How can a binder grip a surface that offers few greasy side chains among many amides and charges? Burying nonpolar atoms is favorable, but each polar group stripped of water needs a new partner. This is the problem posed by a site on an ExbD/TolR family protein from Acinetobacter baumannii, and the binder here is a nanobody. All structures and binding changes below are computed predictions, not observations.

Target: RAARTLVTMPPRPSTPPPTNEKPPEIIDVRIDAAGKVFWNNQQVSDRKALETLFQGVVAKKDQDQIKLKPDQMAEYKNVAMVMATAQRLGVTKIGIVSSN

Starting nanobody: QVQLQESGGGLVEAGGSLRLSCLGSGLISSLFAMGWFRQAPGKEREFVASILTSSNFTNYADSVKGRFTISRDNAKNTVYLQMSSLKPEDTAVYYCAGFSRTGRYVWGQGTQVTVSS

A model of the two together, with the target as the first chain:
């Protein structure tokens, strides 16, 4: 992890430094056929609110994992908007998954 | 449980300034961000601004960017919205909001801001 001596030992898995942060979580982001976005099943009111939620992910040292689950009828523009927003804000753990 | 209490609303002339305050109490550690929404009569509640509780990340609606500034004082558990260059279309009830990681909002009671022309 950050700010370590690098002199002579191979890296080994270590406990992250103590923080006030909660541990990383898995977040389900669903996009329905109408283009509405749901964060862990709660509808997100607009694009700026979605950005704030992504900022919360980016602010963590060990980012949450986002599973983006578009409805099969969701328009590409809505999926692209959510993905582009996440990437622009610095979300590093996001992937599109099928809804099984 | 989290409780949010707004203050600082009122009547102000166009071009004027007003500062809103939102005091948080209770389990505020459950929130990763705080911010403001507003609702004009007959319209849906809309996002205004947000600030993360543990970093300097902020976000603003396009309609207020450059005119409104959000800030926080963690020692007082308080978030501020400094509004300047106010316009009649800024007239609304302003709600303090807490952002939980589940996506649920925690709402204050609202404070009326009226901008006269």
């Amino acid at each position: 992890r950050a700010a370590r001596t690098l002199v002579t030992m191979p890296p080994r898995p270590s406990t992250p430094p103590p923080t006030n942060e909660k541990p990383p979580e898995i977040i389900d982001v669903r996009i329905d056929a109408a283009g509405k976005v749901f964060w862990n099943n709660q509808q997100v009111s607009d694009r700026k609110a979605l950005e704030t939620l992504f900022q919360g992910v980016v602010a963590k040292k060990d980012q949450d994992q986002i599973k983006l689950k578009p409805d099969q009828m969701a328009e590409y523009k809505n999926v692209a908007m959510v993905m582009a927003t996440a990437q622009r804000l610095g979300v590093t753990k996001i992937g599109i998954v099928s809804s099984n | 449980q989290v409780q949010l209490q707004e203050s600082g609303g009122g009547l102000v002339e166009a071009g004027g300034s007003l500062r809103l305050s939102c005091l948080g109490s209770g389990l505020i550690s459950s929130l990763f961000a705080m911010g403001w929404f507003r609702q004009a009569p007959g319209k849906e509640r809309e996002f205004v601004a947000s600030i993360l509780t543990s970093s300097n990340f902020t976000n603003y609606a396009d309609s207020v960017k450059g005119r409104f500034t959000i800030s926080r004082d963690n020692a007082k558990n308080t978030v501020y919205l400094q509004m300047s260059s106010l316009k009649p279309e800024d007239t609304a009830v302003y709600y303090c909001a807490g952002f939980s990681r589940t996506g649920r909002y925690v709402w204050g009671q609202g404070t009326q801001v009226t901008v006269s022309s």

Numbering runs sequentially along each chain, with no antibody scheme. Residues belong to the binder unless marked as the target's. Initially, CDR1, CDR2, CDR3 and part of the framework meet the target helix carrying K48, T52, L53 and Q55, while CDR3 also reaches target W39, Q42 and K60. Each round edits the baseline, the best design so far.

## Round 1: L52T/F99R

Problem: L52 in CDR2 rests against target Q55, and F99 in CDR3 against target T52. What happens with L52T/F99R?

Solution: The pair is expected to hurt badly, and no reliable complex emerges. Replacing two nonpolar contacts with polar groups may be costly, but neither edit can be blamed alone.

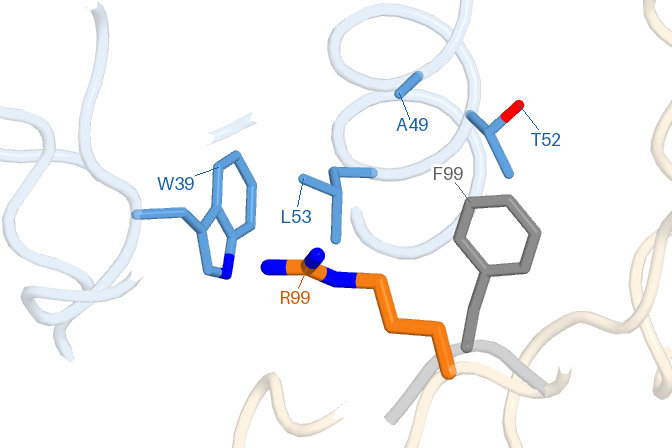
F99R on the earlier pose near target W39, A49, T52 and L53, with the old side chain gray, the new one orange and target residues blue. These views use one predicted model apiece and draw its polar contacts as dashes; the discussion ignores those that don't recur across predictions.

## Round 2: S50G/T102D

Problem: S50 in CDR2 packs against and hydrogen-bonds to target T52, while T102 in CDR3 grazes target W39, N40 and Q42. How does S50G/T102D fare?

Solution: It is predicted to bind far more weakly, with no dependable placement. Glycine removes a hydroxyl and aspartate adds a charge, and either could be responsible.

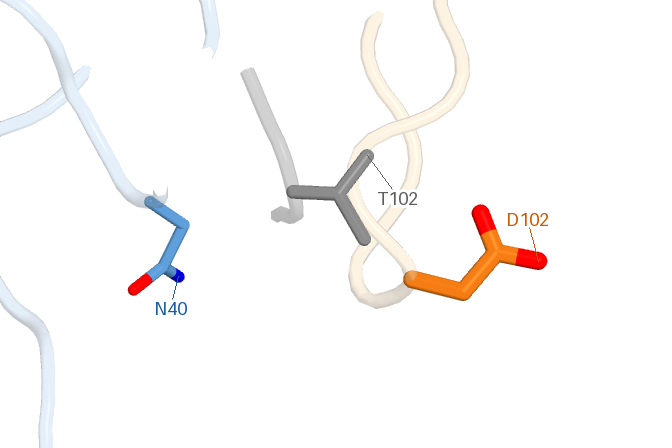
T102D overlaid on the earlier pose, beside target N40.

## Round 3: L52M

Problem: L52 leans on target Q55. What does the unbranched side chain of L52M do?

Solution: It is expected to hurt. Methionine still meets target Q55, so the contacts leave the loss unexplained, though its greater flexibility may cost something.

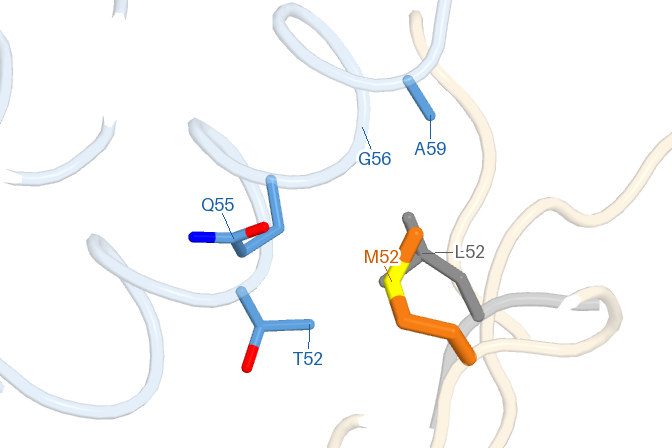
L52M with target T52, Q55, G56 and A59.

## Round 4: S100L

Problem: S100 in CDR3 only brushes target L53. Does S100L matter?

Solution: The variant is predicted to bind much more tightly and becomes the baseline. Leucine hardly touches target L53 either, so direct contact cannot account for the gain. It may instead steady the loop in a useful shape.

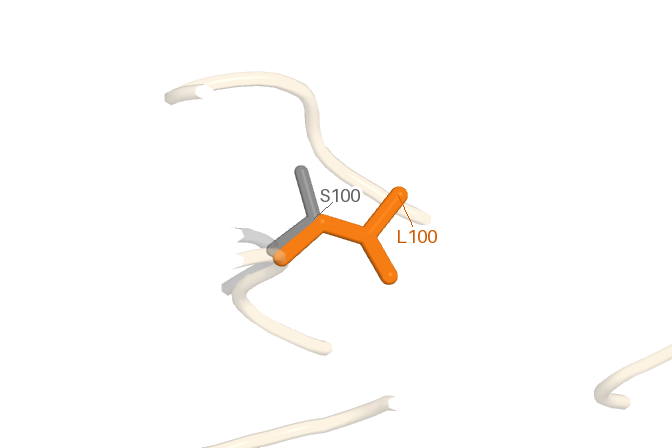
S100L, with no target residue near enough to draw.

## Round 5: R101S

Problem: R101 in CDR3 hydrogen-bonds through its backbone to target W39, bonds to the backbone of target G56, and lies against target K60 despite their like charges. What follows from R101S?

Solution: Much weaker binding is predicted. Serine holds no steady contact, and F47, S50 and T58 also lose contacts with the target helix. The long side chain's reach apparently outweighs any repulsion.

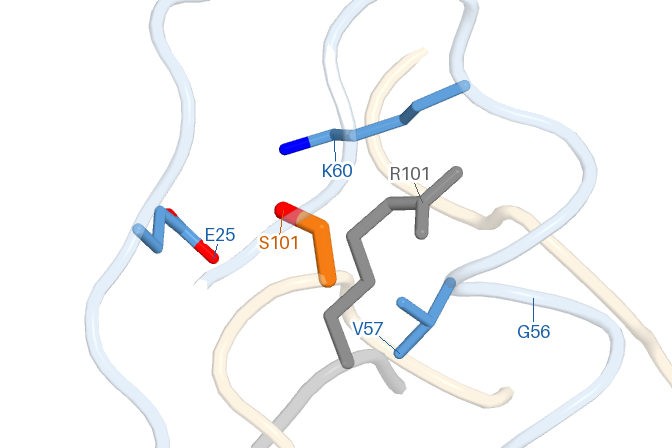
R101S with target E25, G56, V57 and K60.

## Round 6: N59K

Problem: N59 in CDR2 hydrogen-bonds to target E51 and the backbone of target K48. How does N59K change things?

Solution: It is expected to hurt greatly. Lysine merely skims target K48, Q55 and L89, and the binder shifts, gaining CDR3 contacts with target Q42 and S45 but losing the hold of S50 on target T52. A long cation probably cannot replace a compact amide's hydrogen bonds.

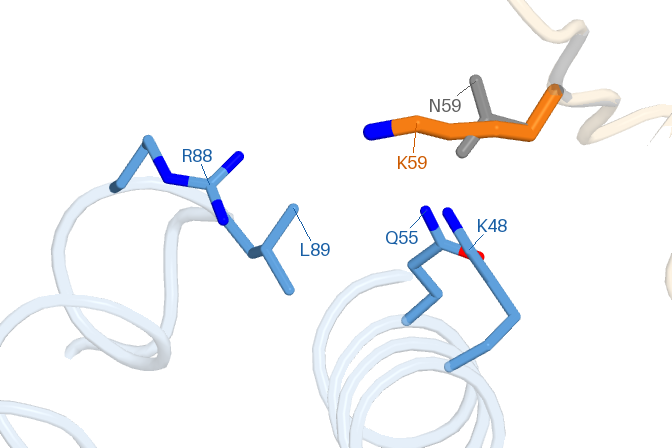
N59K near target K48, Q55, R88 and L89, with the old binder laid onto the new pose.

## Round 7: G103S

Problem: G103 in CDR3 lightly touches target W39, Q42 and L53. What is the effect of G103S?

Solution: Predicted binding is far weaker, and the binder finds no convincing position. Even a small side chain may crowd this spot, or the loop may need backbone angles that favor glycine.

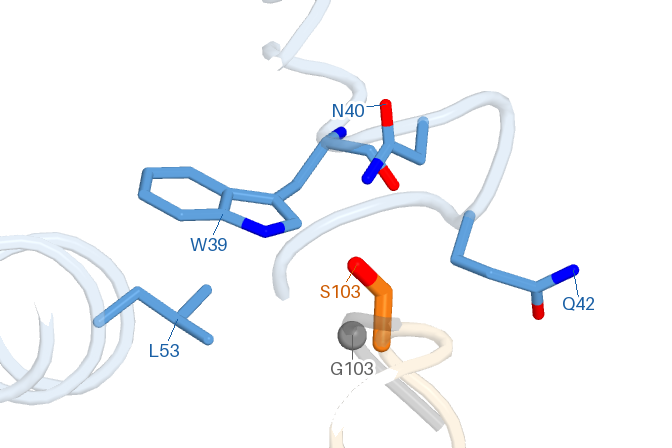
G103S on the earlier pose, among target W39, N40, Q42 and L53.

## Round 8: T102V/G103T

Problem: T102 and G103 both graze target W39 and Q42. How does the CDR3 tip respond to T102V/G103T?

Solution: These edits are expected to hurt severely, leaving no reliable complex. Losing glycine could suffice, given round 7, but valine's share is unknown.

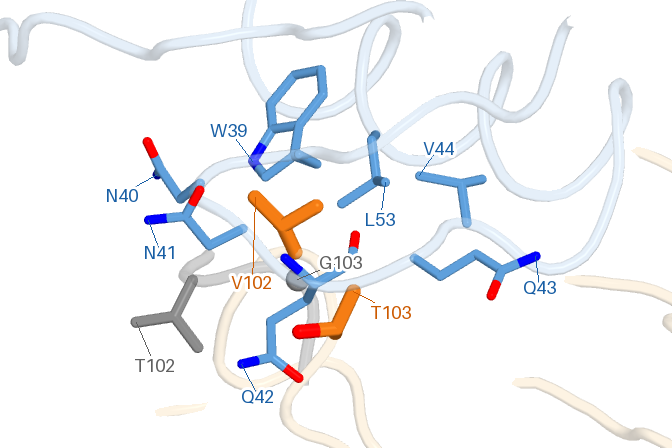
T102V/G103T on the earlier pose, near target W39, N40, Q42 and L53.

## Round 9: S50Y

Problem: S50 hydrogen-bonds to target T52. What does S50Y, with its hydroxyl on a ring, bring?

Solution: The design is predicted to bind much more weakly, and its placement is uncertain. The ring is probably too bulky for a position so close to the helix.

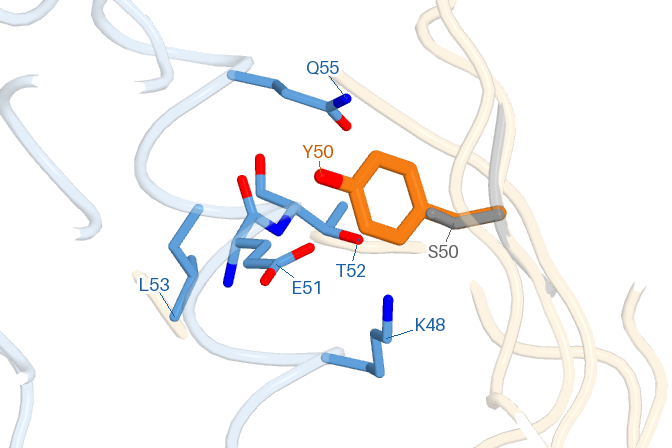
S50Y on the earlier pose, facing target K48, E51, T52 and Q55.

## Round 10: S50R

Problem: S50 sits against target T52, a neighbor of the acidic target E51. What about S50R?

Solution: This is expected to hurt greatly, again without a trustworthy pose. Arginine's flexibility does not rescue it, which suggests that the space suits a short hydrogen-bonding group.

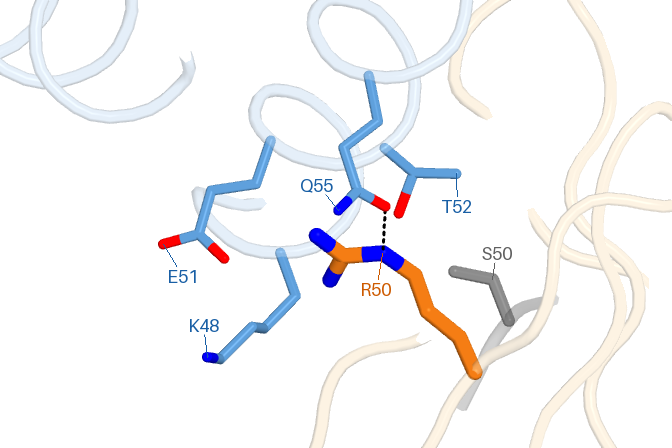
S50R with target K48, E51, T52 and Q55.

## Round 11: L52E

Problem: L52 contacts target Q55, whose amide can donate hydrogen bonds. How does L52E fare?

Solution: Far weaker binding is predicted, with no settled arrangement. Partly burying a carboxylate likely costs more than a hydrogen bond could repay.

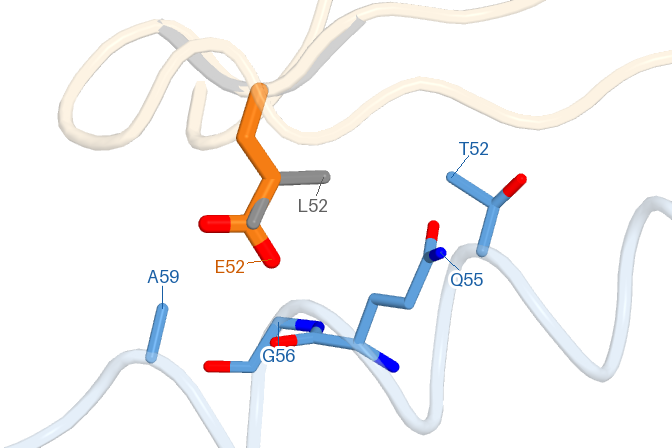
L52E on the earlier pose, near target T52, Q55, G56 and A59.

## Round 12: N56G/R101W

Problem: N56 in CDR2 has no steady target contact, while R101 touches target W39, G56 and K60. What does N56G/R101W do?

Solution: The pair is expected to help, and both edits enter the baseline. G56 makes no steady contact either, but W101 packs against target N20, K22, A59 and K60, and its backbone bonds to that K60. The binder shifts, and framework E44 gains a salt bridge to target K36 and a hydrogen bond to target Q43, while F32, F57 and T58 lose some helix contacts. A broad, uncharged ring plausibly suits the lysines' hydrocarbon stems, although neither edit is tested alone.

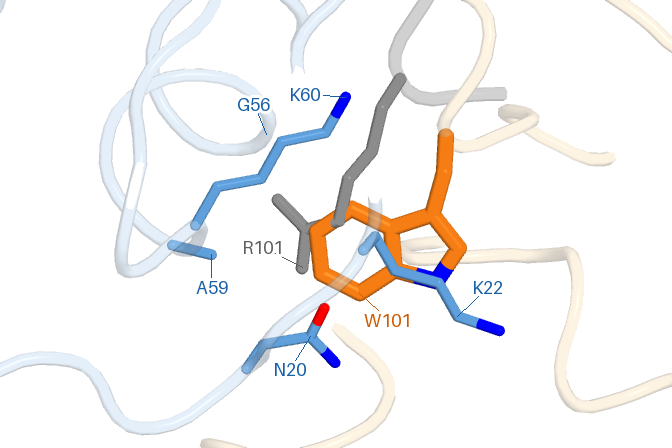
R101W with target N20, K22, A59 and K60, the old binder laid onto the new pose.

## Round 13: Y105F

Problem: Y105 in CDR3 lies against target Q42. What happens when Y105F removes its hydroxyl?

Solution: The variant is predicted to bind more tightly and is carried forward. F105 keeps target Q42 and adds target L53, while F32 regains that L53 and W107 reaches that Q42. Without the hydroxyl, the ring probably settles more easily against the leucine.

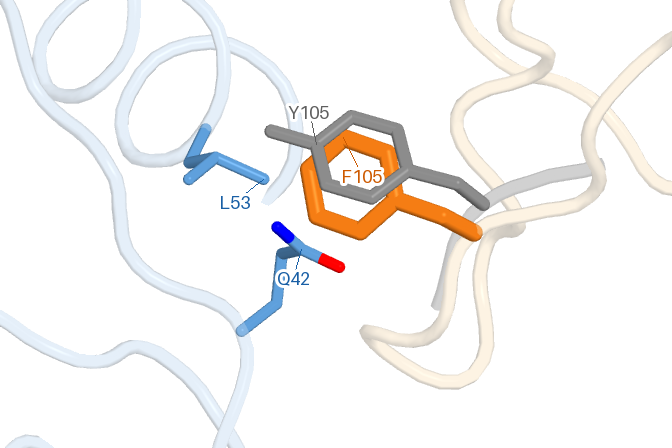
Y105F beside target Q42 and L53.

## Round 14: G103I/F105P

Problem: The G103 backbone now hydrogen-bonds to target W39 and N40, and F105 covers target Q42 and L53. What comes of G103I/F105P?

Solution: Together they are expected to hurt badly, and no credible complex forms. Isoleucine may crowd the turn, while proline removes the aromatic ring and constrains the backbone. Their effects cannot be separated.

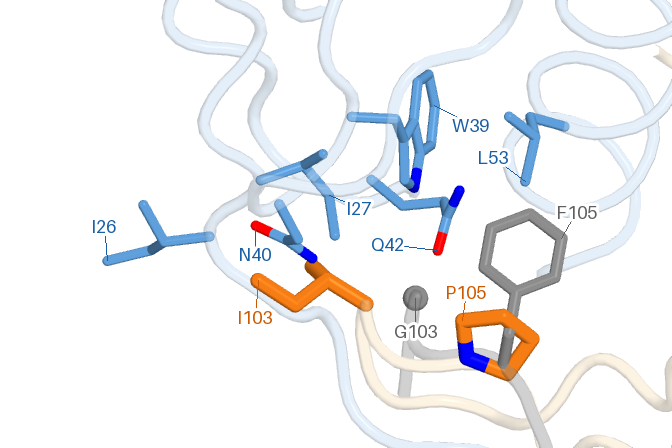
G103I/F105P on the earlier pose, near target W39, N40, Q42 and L53.

## Round 15: L52V/R104Q

Problem: L52 meets target Q55, and R104 in CDR3 rests on target N40. How does the shorter pair in L52V/R104Q perform?

Solution: Weaker binding is predicted. V52 keeps target Q55, but Q104 only brushes target W39, N40 and Q42. T102 gains a backbone bond to target N40, yet E44 loses both partners and W101 its backbone bond. Either shortening might loosen the fit.

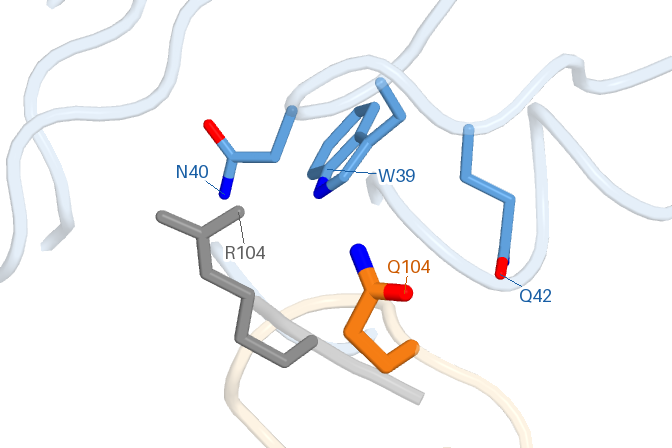
R104Q with target W39, N40 and Q42.

## Round 16: L52Y/T102N

Problem: L52 packs against target Q55, and T102 now skims target E25, I27 and N40. What is the result of L52Y/T102N?

Solution: The combination is expected to hurt. Y52 touches target T52 as well as Q55, and N102 meets target E25, but F57 and N59 both lose target Q55. Tyrosine may displace its neighbors, though asparagine could also contribute.

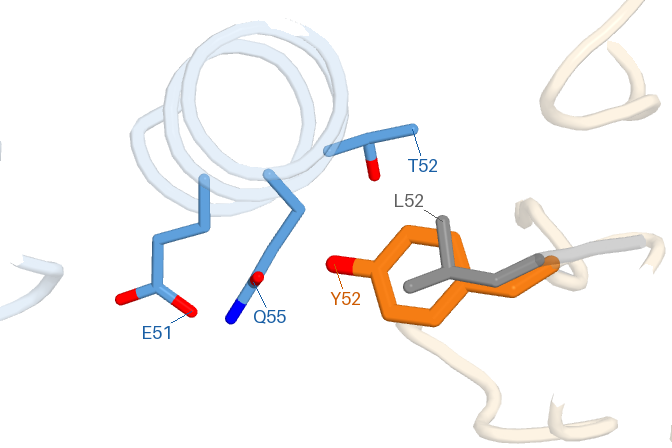
L52Y with target E51, T52 and Q55.

## Round 17: F32L/R104N

Problem: F32 in CDR1 spans target T52, L53 and G56, while R104 contacts target N40. What does F32L/R104N change?

Solution: This design is predicted to bind far more weakly. L32 retains only target G56, N104 moves to target Q42, and E44 and W101 lose hydrogen bonds. Reduced coverage of the helix is a plausible cause, but the edits are not isolated.

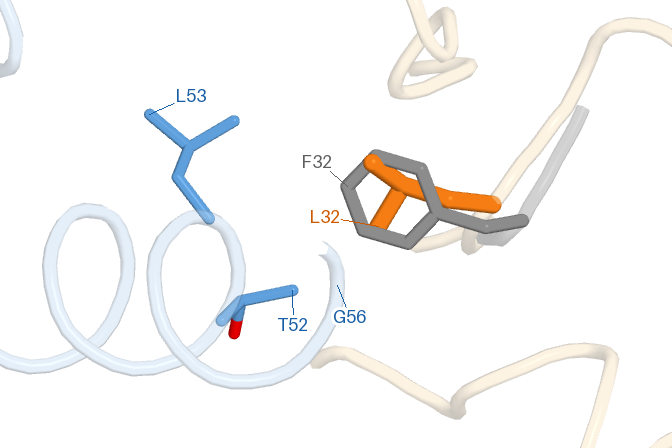
F32L facing target T52, L53 and G56.

## Round 18: S29I

Problem: S29 in CDR1 makes only glancing contact with target K22. Does S29I matter?

Solution: It is expected to hurt greatly, leaving the binder without a reliable position. So slight a contact does not explain this, and isoleucine may disturb the shape of CDR1.

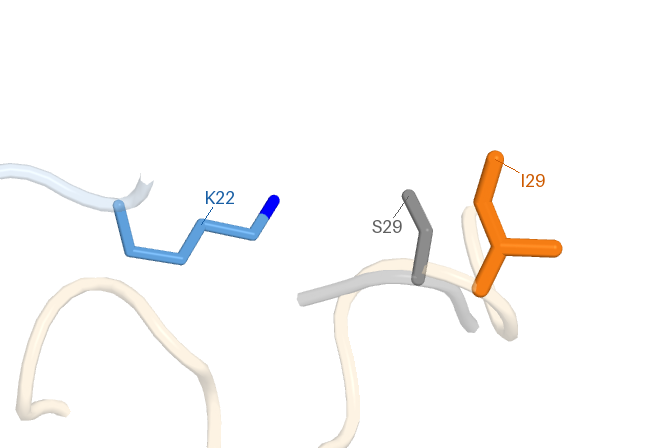
S29I on the earlier pose, beside target K22.

## Round 19: G103I/F105R

Problem: G103 bonds to target W39 and N40, and F105 lies on target Q42 and L53. How does G103I/F105R fare?

Solution: Much weaker binding is predicted, with no dependable pose. Arginine may bring a charge against the target's leucine, but losing glycine could be enough by itself.

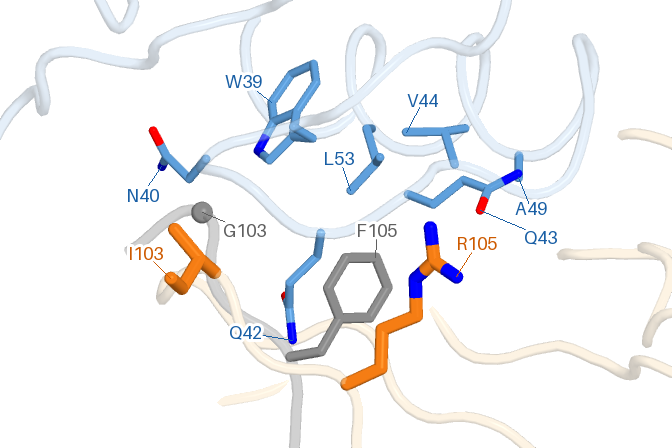
G103I/F105R near target W39, N40, Q42 and L53.

## What the target wants

The best design is the round 13 baseline, carrying N56G/S100L/R101W/Y105F. Its interface is modelled with confidence, and it is predicted to bind much more tightly than the starting nanobody.

Final nanobody: QVQLQESGGGLVEAGGSLRLSCLGSGLISSLFAMGWFRQAPGKEREFVASILTSSGFTNYADSVKGRFTISRDNAKNTVYLQMSSLKPEDTAVYYCAGFLWTGRFVWGQGTQVTVSS

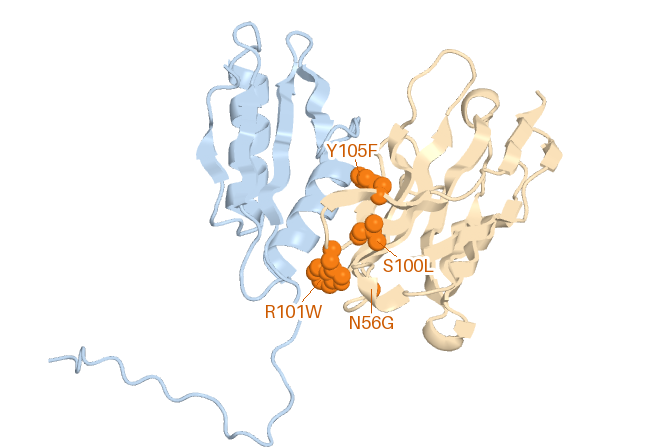
The whole final complex, with the target pale blue, the binder pale orange and the changed side chains as orange spheres.

The predictions favor aromatic rings over the target helix: F32 and F99 on target T52 and L53, and F105, without a hydroxyl, between target L53 and Q42. Compact polar groups, S50 and N59, supply hydrogen bonds to the same helix, while L52 and F57 pack against target Q55. Leucine fares best of the residues tried at 52. Framework F47, E44 and W107 extend the interface, though they are never edited.

In CDR3, the predictions favor leucine at 100, perhaps for loop shape, and a large side chain at 101, where tryptophan lies against target K22 and K60. Glycine at 103 lets the backbone approach target W39 and N40. The case for keeping F32, F99, T102 and R104 is less certain, since they change only in pairs.

The predictions argue against bulk at 50, lysine at 59, an acid at 52, a short side chain at 101, isoleucine at 29 and every tested replacement of G103.